# Side-chain replacements in a minibinder against integration host factor subunit alpha

The surface this binder covers on integration host factor subunit alpha has two parts: a hydrophobic face of leucine, isoleucine and phenylalanine side chains, and an exposed β-strand edge bordered by lysines and arginine. The 85-residue minibinder lays its second helix across the face and pairs its second strand with the edge. All structures and binding changes here are computed predictions, not measurements.

Target sequence: MTKADIASLVAEKGLTKKQAMEAVEATLETIKGALKKGEKIQLVGFGSFQVRAKRARRGRNPQTGSEIIITARKVLKFKPGKALQQAVNARKP

Starting binder: SLYRMKAEAEAEYDRLTEEMKRELKKHGVDVEVEEDEDGYSEVTIDWPEDASEDVLEMIAMYSLLALLAEMTLAELNLMIAAANQ

Predicted complex (target, then binder):
Amino acid sequence: MTKADIASLVAEKGLTKKQAMEAVEATLETIKGALKKGEKIQLVGFGSFQVRAKRARRGRNPQTGSEIIITARKVLKFKPGKALQQAVNARKP
Amino acid sequence: SLYRMKAEAEAEYDRLTEEMKRELKKHGVDVEVEEDEDGYSEVTIDWPEDASEDVLEMIAMYSLLALLAEMTLAELNLMIAAANQ
Repeated sequence: MTKADIASLVAEKGLTKKQAMEAVEATLETIKGALKKGEKIQLVGFGSFQVRAKRARRGRNPQTGSEIIITARKVLKFKPGKALQQAVNARKP
Repeated sequence: SLYRMKAEAEAEYDRLTEEMKRELKKHGVDVEVEEDEDGYSEVTIDWPEDASEDVLEMIAMYSLLALLAEMTLAELNLMIAAANQ
């Protein structure tokens, strides 16, 4: 799936193809930036993307029992539908 | 019908999240999809800090796709609830 395929889906919401592509590109760059920096993204009306860091730590290979280094990782958690529902419920004419 | 549209959107969300799990696993990225106590989908993505730019873009693209799919479900659920009043 490409950015253009995503933009076609977005355009079905009443946007031109150009507007949809610009929105998709901007959103992807925002998400990628937050993934790199480990930062929280607040998308008003759509929710938040929480990125947290997990430090490198010592572990054990479960098959051999040998000590290994579990390298640093990052975790993204998000609730894709919850923020939209809350925004619609909070919206007023 | 709204119920058919909902079933199709649910199937698309399930297909997307399974594809996410499968494709991202090839790059050491773990994806978990669960429901919270309120019944909302919760996506957890766990990746190595040294993931390449291409892998980060895959994560971003799948996250956006999941958001869009869930927006469709949320809209359909609201329309169904309104129709049932």

Each variant is compared with the working design, the best sequence up to that point.

## p.Ala60Asp

With p.Ala60Asp, predicted binding to the target drops sharply. Binder Ala60, on the second helix, sits against target Ile31, and with aspartate there the complex can no longer be placed reliably. The likely trouble is a larger, charged group forced into a snug hydrophobic site. Alanine stays.

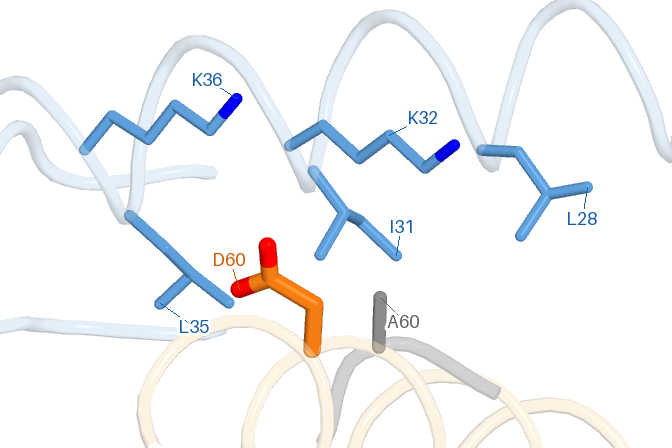
The p.Ala60Asp site, with the old side chain gray, the new one orange, and target Leu28, Ile31, Lys32, Leu35 and Lys36 blue. In every panel, a dashed line is a polar contact in that particular model; the text counts only contacts that most of the models share.

## p.Glu57Asp

For the p.Glu57Asp variant, the modelled strength of binding persists. Binder Glu57, on the second helix, forms salt bridges with target Lys3 and Lys32, while the shorter aspartate reaches only Lys32. The bridge to Lys3 therefore looks dispensable, but with nothing gained, the working design keeps glutamate.

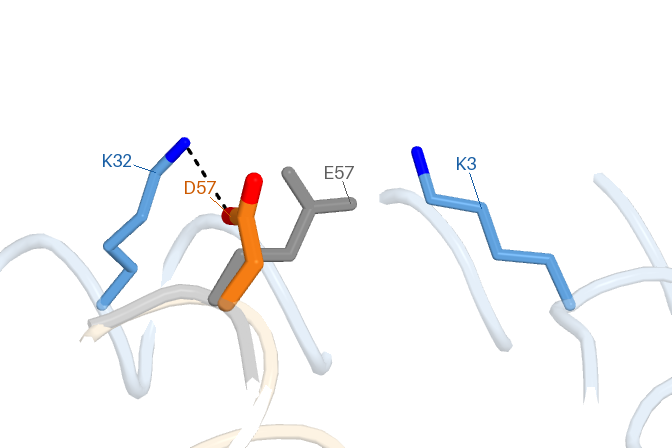
Binder p.Glu57Asp beside target Lys3 and Lys32.

## p.Ala74Asn

For p.Ala74Asn, the prediction is essentially no change in affinity. Both side chains touch target Leu84 from late in the second helix, suggesting room for a modest polar group. Elsewhere, binder Glu57 loses its bridge to target Lys32. The replacement is not carried forward.

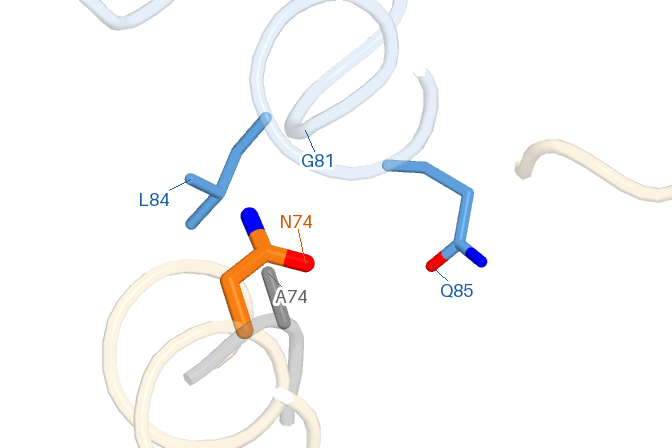
Binder p.Ala74Asn with target Gly81, Leu84 and Gln85.

## p.Thr17Leu

The p.Thr17Leu change seems to do nothing to predicted binding. This position lies on the binder's first helix, where neither residue consistently reaches the target, so the added hydrophobic surface presumably finds no partner there. The bridge from binder Glu57 to target Lys32 again disappears. Threonine stays.

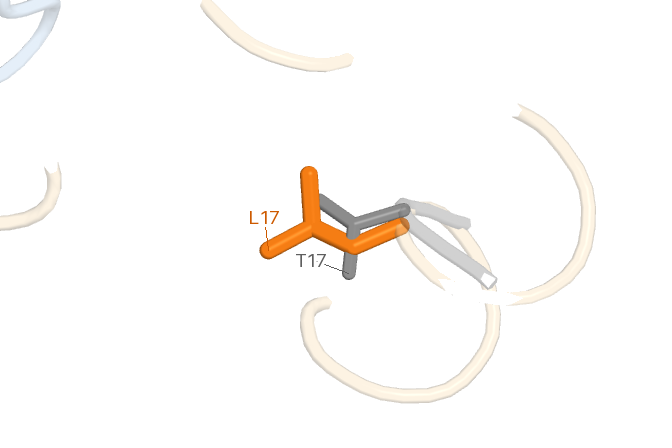
Binder p.Thr17Leu, with no target residue near enough to draw.

## p.Leu78His

Taken on its own, p.Leu78His appears binding-neutral in the model. Binder Leu78, near the end of the second helix, rests on target Val88, whereas histidine finds no lasting partner. Binder Glu57 also lets go of target Lys32. Neither contact seems to contribute much, and the working design is unchanged.

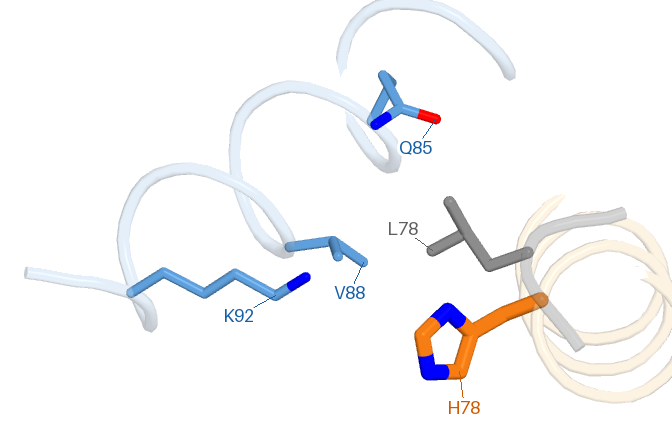
Binder p.Leu78His near target Gln85, Val88 and Lys92.

## p.Trp47Glu

With p.Trp47Glu installed, the design is expected to be an inferior binder. Binder Trp47, on the second strand, contacts target Leu35, Val51, Lys74, Val75 and Leu76, and its backbone hydrogen-bonds to that of Lys74. The variant has no dependable binding geometry, probably because a carboxylate cannot stand in for a ring in this largely nonpolar niche. Glutamate is set aside.

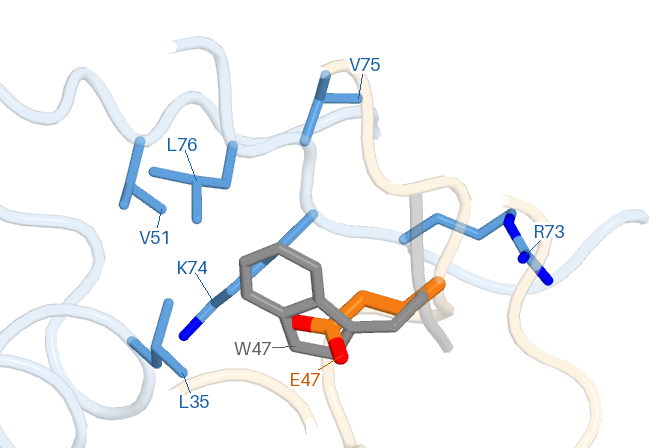
The p.Trp47Glu variant laid onto the earlier pose, with target Leu35, Val51 and Arg73 through Leu76.

## p.Met71Val

With p.Met71Val, binding holds steady, according to the model. Binder Met71 reaches from the second helix to target Phe46 and Leu84; the shorter valine only grazes Leu84, and binder Leu64 parts from target Ile6. The contacts do not explain why this thinner packing costs so little. Methionine is retained.

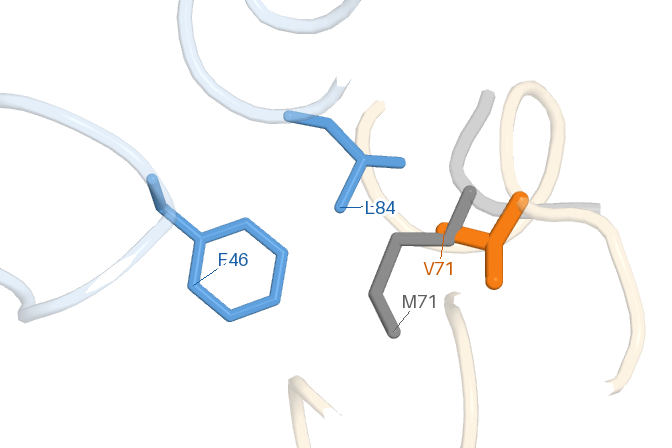
Binder p.Met71Val with target Phe46 and Leu84.

## p.Leu56Ser

For the p.Leu56Ser variant, the computed strength of binding shrinks. Binder Leu56, early in the second helix, lies along target Lys36, and the serine variant cannot be docked with confidence. A lysine offers a long hydrocarbon stem as well as a charge, and small, polar serine probably covers it poorly. Leucine stays.

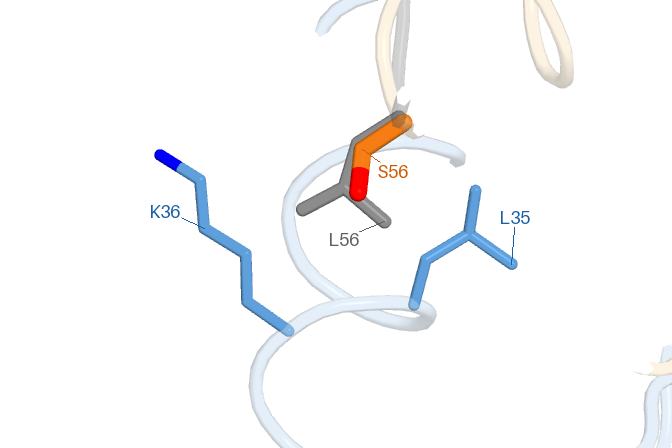
The p.Leu56Ser variant superposed on the earlier pose, beside target Leu35 and Lys36.

## p.Leu78Ile

The predicted outcome for p.Leu78Ile is no real change in affinity. Isoleucine preserves the contact with target Val88 and adds one with Leu84. Since histidine fares about the same without either, this binder position appears permissive. The replacement is not adopted.

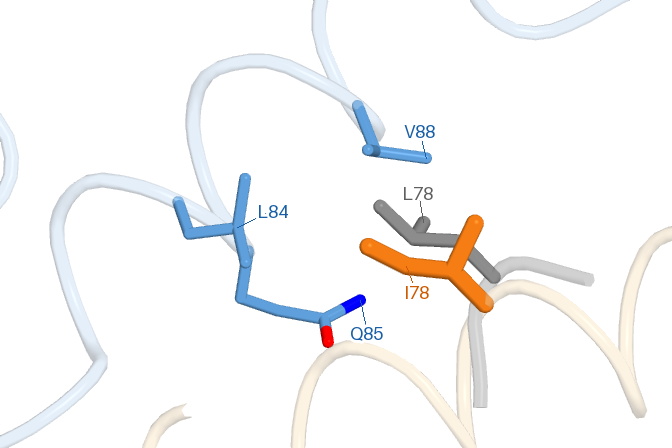
Binder p.Leu78Ile with target Leu84, Gln85 and Val88.

## p.Glu75Ala

The p.Glu75Ala change seems to hurt predicted binding. Binder Glu75, on the second helix, pairs with target Lys13. Alanine cannot make that salt bridge, and the binder's placement becomes uncertain. In this working design the charge may help locate the far end of the helix, and glutamate is kept.

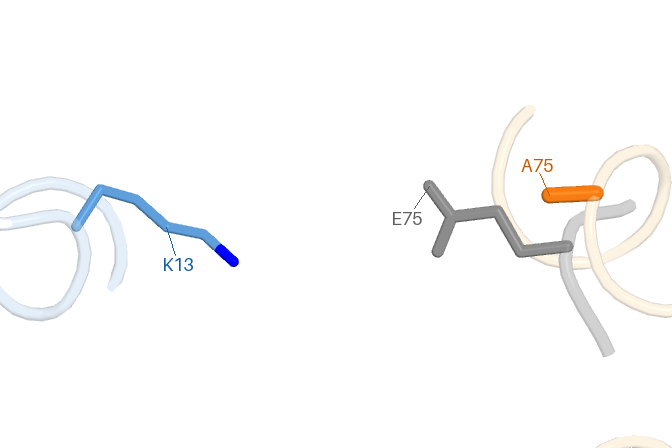
Binder p.Glu75Ala opposite target Lys13.

## p.Val43Leu

By itself, p.Val43Leu appears neutral for modelled binding. Binder Val43, on the second strand, touches target Phe78 and Pro80. Leucine gives up that packing but preserves the backbone hydrogen bond to Phe78, which may be what matters most here. Meanwhile binder Ala66 leaves target Phe78, and binder Glu42 gains a salt bridge to target Lys77. Valine stays.

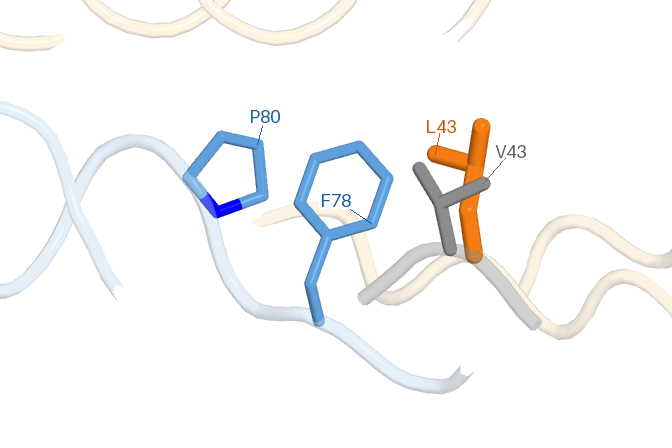
Binder p.Val43Leu beside target Phe78 and Pro80.

## p.Thr44Glu

With p.Thr44Glu installed, the model expects an equivalent binder. Binder Thr44, on the second strand, only brushes target Val75, Leu76 and Lys77. Glutamate lies against Val75 and Lys77 and forms a salt bridge with the latter, while binder Glu57 loses its bridge to target Lys32. An exposed ion pair often barely repays the cost of shedding water, which may be the case here. Threonine is retained.

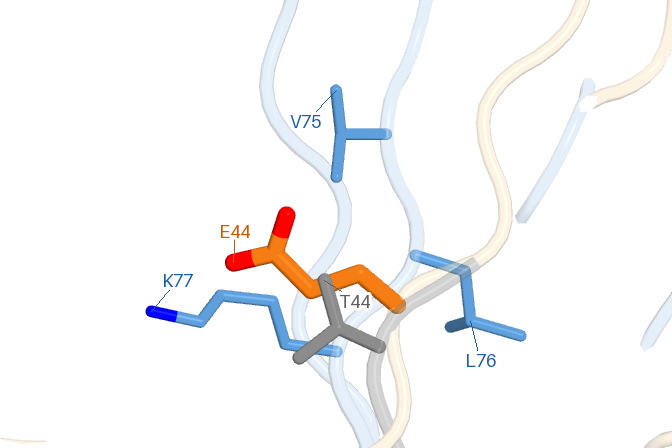
Binder p.Thr44Glu alongside target Val75, Leu76 and Lys77.

## p.Leu68Pro

With p.Leu68Pro, computed binding stays about level. Binder Leu68 meets target Val10, whereas proline, which tends to distort a helix, makes no persistent contact, and the binder settles differently. Binder Leu16, Pro48 and Leu64 pick up target Met1, Arg73 and Ile31, respectively. Binder Asp36 and Glu42 lose contacts with target Lys79, and binder Val43 loses its packing against target Phe78. Gains and losses may roughly cancel. The working design keeps leucine.

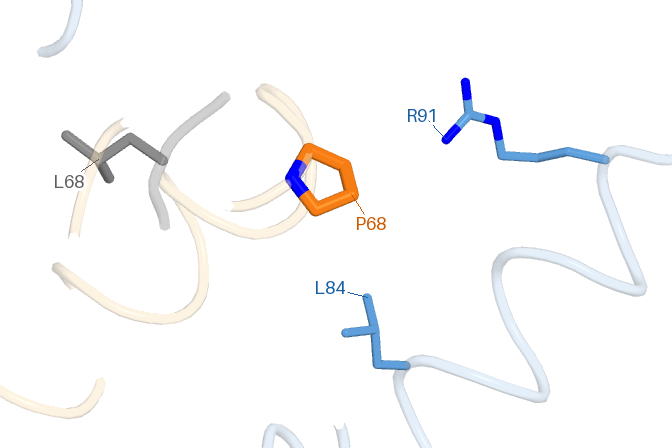
The p.Leu68Pro site, with the old binder laid onto the new pose and target Leu84 and Arg91 drawn.

## p.Ile45Lys

For the p.Ile45Lys variant, predicted binding weakens. Binder Ile45, in the middle of the paired strand, engages target Leu76 through both backbone hydrogen bonding and side-chain packing. With lysine, no trustworthy arrangement of the complex emerges. Burying a positive charge against leucine, beside an already basic target strand, is the plausible penalty. Isoleucine stays.

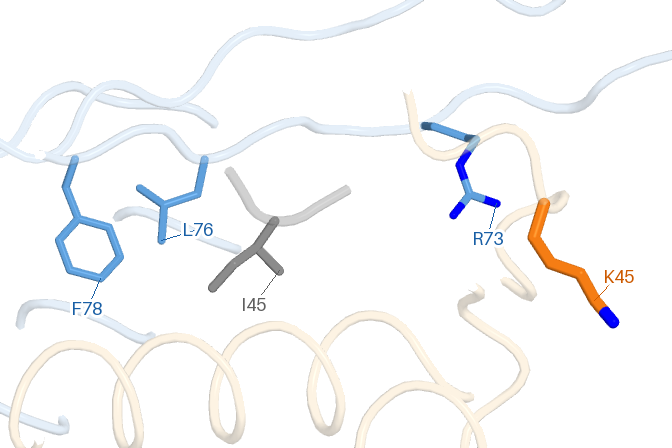
The p.Ile45Lys variant placed on the earlier pose, with target Arg73, Leu76 and Phe78.

## p.Glu42Trp

For p.Glu42Trp, the predicted outcome is a gain of affinity. Binder Glu42, on the second strand, lies against target Lys77 and Lys79. Tryptophan keeps both and adds target Phe78, and its broad ring probably covers the lysine stems better.

The binder also repositions, bringing in its first helix: Tyr13 meets target Leu9, and binder Leu16 and Met20 meet target Met1. In exchange, binder Leu65 and Ala74 leave target Ile6 and Leu84, and the bridge from binder Glu75 to target Lys13 opens, so that bridge is evidently not essential in every setting. The benefit could come from the ring's own contacts or from the new seating. This variant becomes the working design.

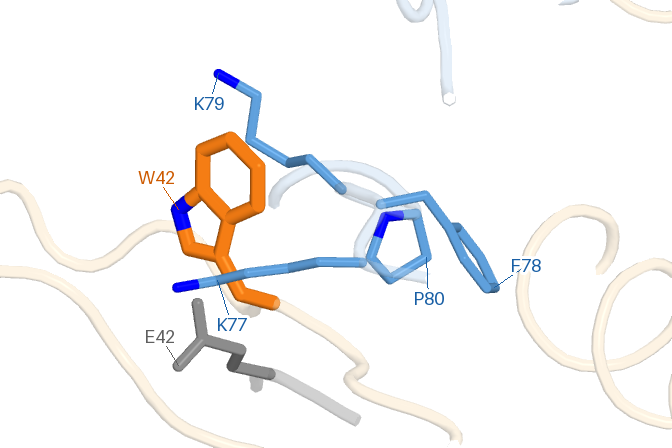
Binder p.Glu42Trp with target Lys77, Phe78, Lys79 and Pro80.

## p.Trp47Phe

The p.Trp47Phe change seems to help modelled binding. Phenylalanine retains target Leu35 and Lys74, including the backbone hydrogen bond, while giving up target Val51, Val75 and Leu76. Binder Leu56 and Ala60 gain contacts with target Leu35 and Leu28. Around target Lys13, packing by binder Met71 replaces a contact from binder Leu73 and hydrogen bonds from the backbones of Leu68 and Met71.

A smaller ring may let the second helix settle closer. Read alongside the glutamate variant, this suggests that the site values nonpolar character more than sheer size. Phe47 joins Trp42 in the working design.

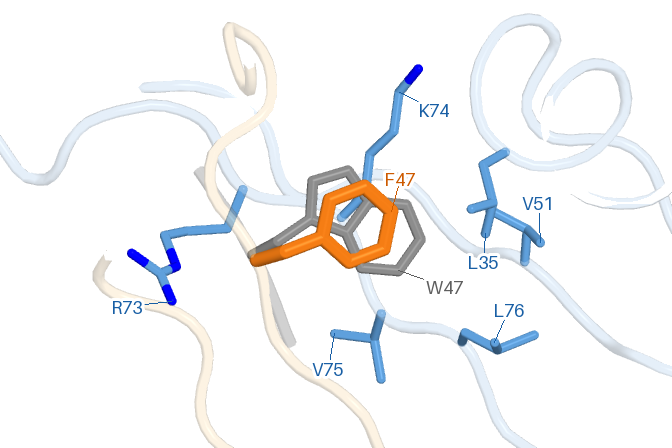
Binder p.Trp47Phe among target Leu35, Val51 and Arg73 through Leu76.

## p.Leu64Met

Taken alone, p.Leu64Met appears to leave predicted binding where it is. Binder Leu64, central in the second helix, contacts target Ile6, Val24 and Leu28. Methionine keeps these and adds target Thr27, and binder Met71 reaches target Leu84. Either hydrophobic side chain seems to fill the space adequately, and leucine stays.

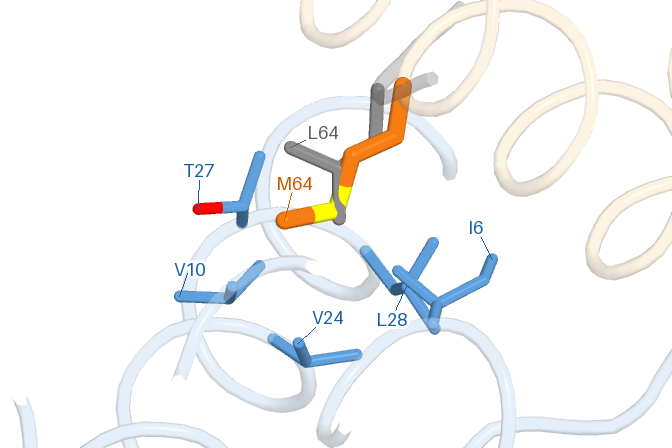
Binder p.Leu64Met with target Ile6, Val10, Val24, Thr27 and Leu28.

## p.Glu70Val

With p.Glu70Val installed, the design is predicted to be a far inferior binder. Binder Glu70, on the second helix, lies over target Pro80 and Gly81, whereas valine touches target Leu84 instead. Binder Leu65 gains target Met1 and Ile6, but binder Leu16 and Met20 both release that methionine, and binder Tyr40 loses target Lys79. Short, β-branched valine may lack the reach to cover Pro80, and it is also less at home in a helix. It is not carried forward.

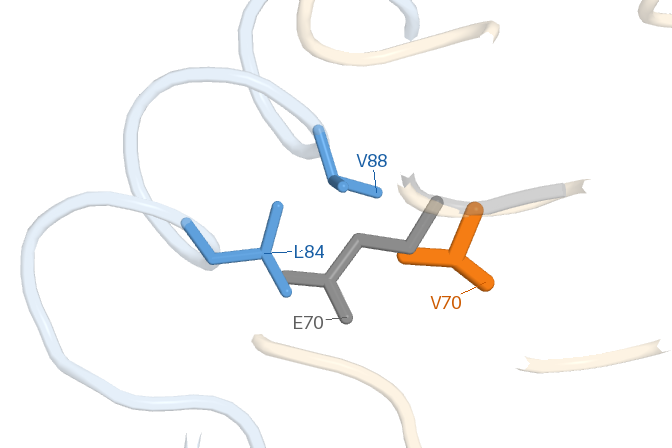
The p.Glu70Val site, with the old binder overlaid on the new pose near target Leu84 and Val88.

## p.Glu70Trp

With p.Glu70Trp, binding to the target rises, according to the model. Where glutamate covers target Pro80 and Gly81, tryptophan spans Phe78, Pro80, Leu84 and Val88. Farther along the helix, binder Ala74 meets target Ala87, and binder Asn77 hydrogen-bonds to the backbone of target Ala87 and Val88. Binder Tyr40, Trp42 and Val43 lose contacts with target Lys79, Phe78 and Pro80, respectively.

Given the valine result, simply removing the charge is unlikely to be the reason. More probably, the large ring bridges the target's strand and the helix that follows it. The replacement is kept.

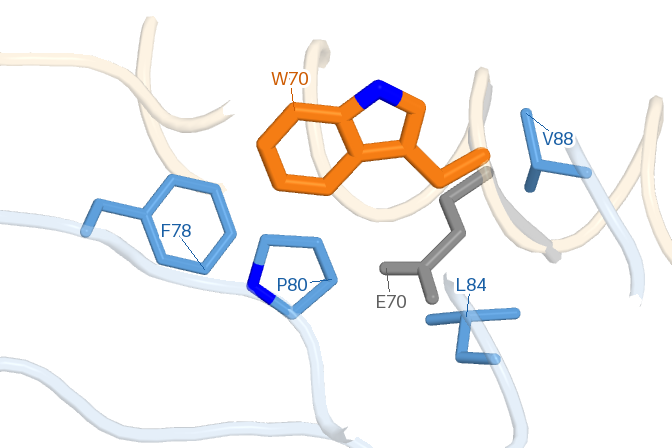
The p.Glu70Trp site, with the old binder laid onto the new pose and target Phe78, Pro80, Leu84 and Val88 drawn.

## p.Glu42Trp/p.Trp47Phe/p.Glu70Trp

The best design overall carries p.Glu42Trp/p.Trp47Phe/p.Glu70Trp. It is predicted to bind far better than the start, and its interface is modelled with confidence.

Final binder: SLYRMKAEAEAEYDRLTEEMKRELKKHGVDVEVEEDEDGYSWVTIDFPEDASEDVLEMIAMYSLLALLAWMTLAELNLMIAAANQ

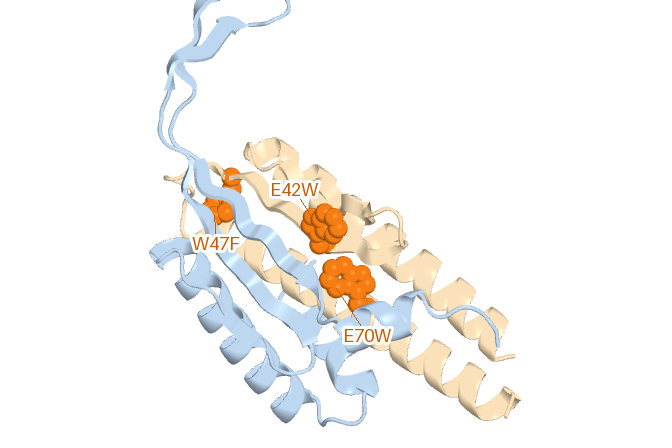
The whole final complex, with the target pale blue, the binder pale orange and the side chains that differ from the start as orange spheres.

## What this target wants from a binder

The predictions favor a strand paired with the target's exposed edge through the backbones of binder residues 43, 45 and 47, next to a helix that covers the hydrophobic face. On the strand, they favor tryptophan at 42 over target Lys77 and Lys79, isoleucine at 45 against target Leu76, and phenylalanine at 47 against target Leu35. On the helix, they favor leucine at 56, a small nonpolar residue at 60, leucine or methionine at 64, and tryptophan at 70 to span target Phe78, Pro80, Leu84 and Val88. Binder Glu75 is worth keeping, and it pairs with target Lys13 again in the final complex.

The replacements to avoid, by these predictions, are aspartate at binder position 60, lysine at 45 and glutamate at 47, all of which put charge into nonpolar sites, along with the shorter serine at 56, valine at 70 and alanine at 75. Adjusting salt bridges at 44 and 57, or packing at 78, makes little computed difference. The predicted gains come from fitting an aromatic ring of suitable size to each of positions 42, 47 and 70.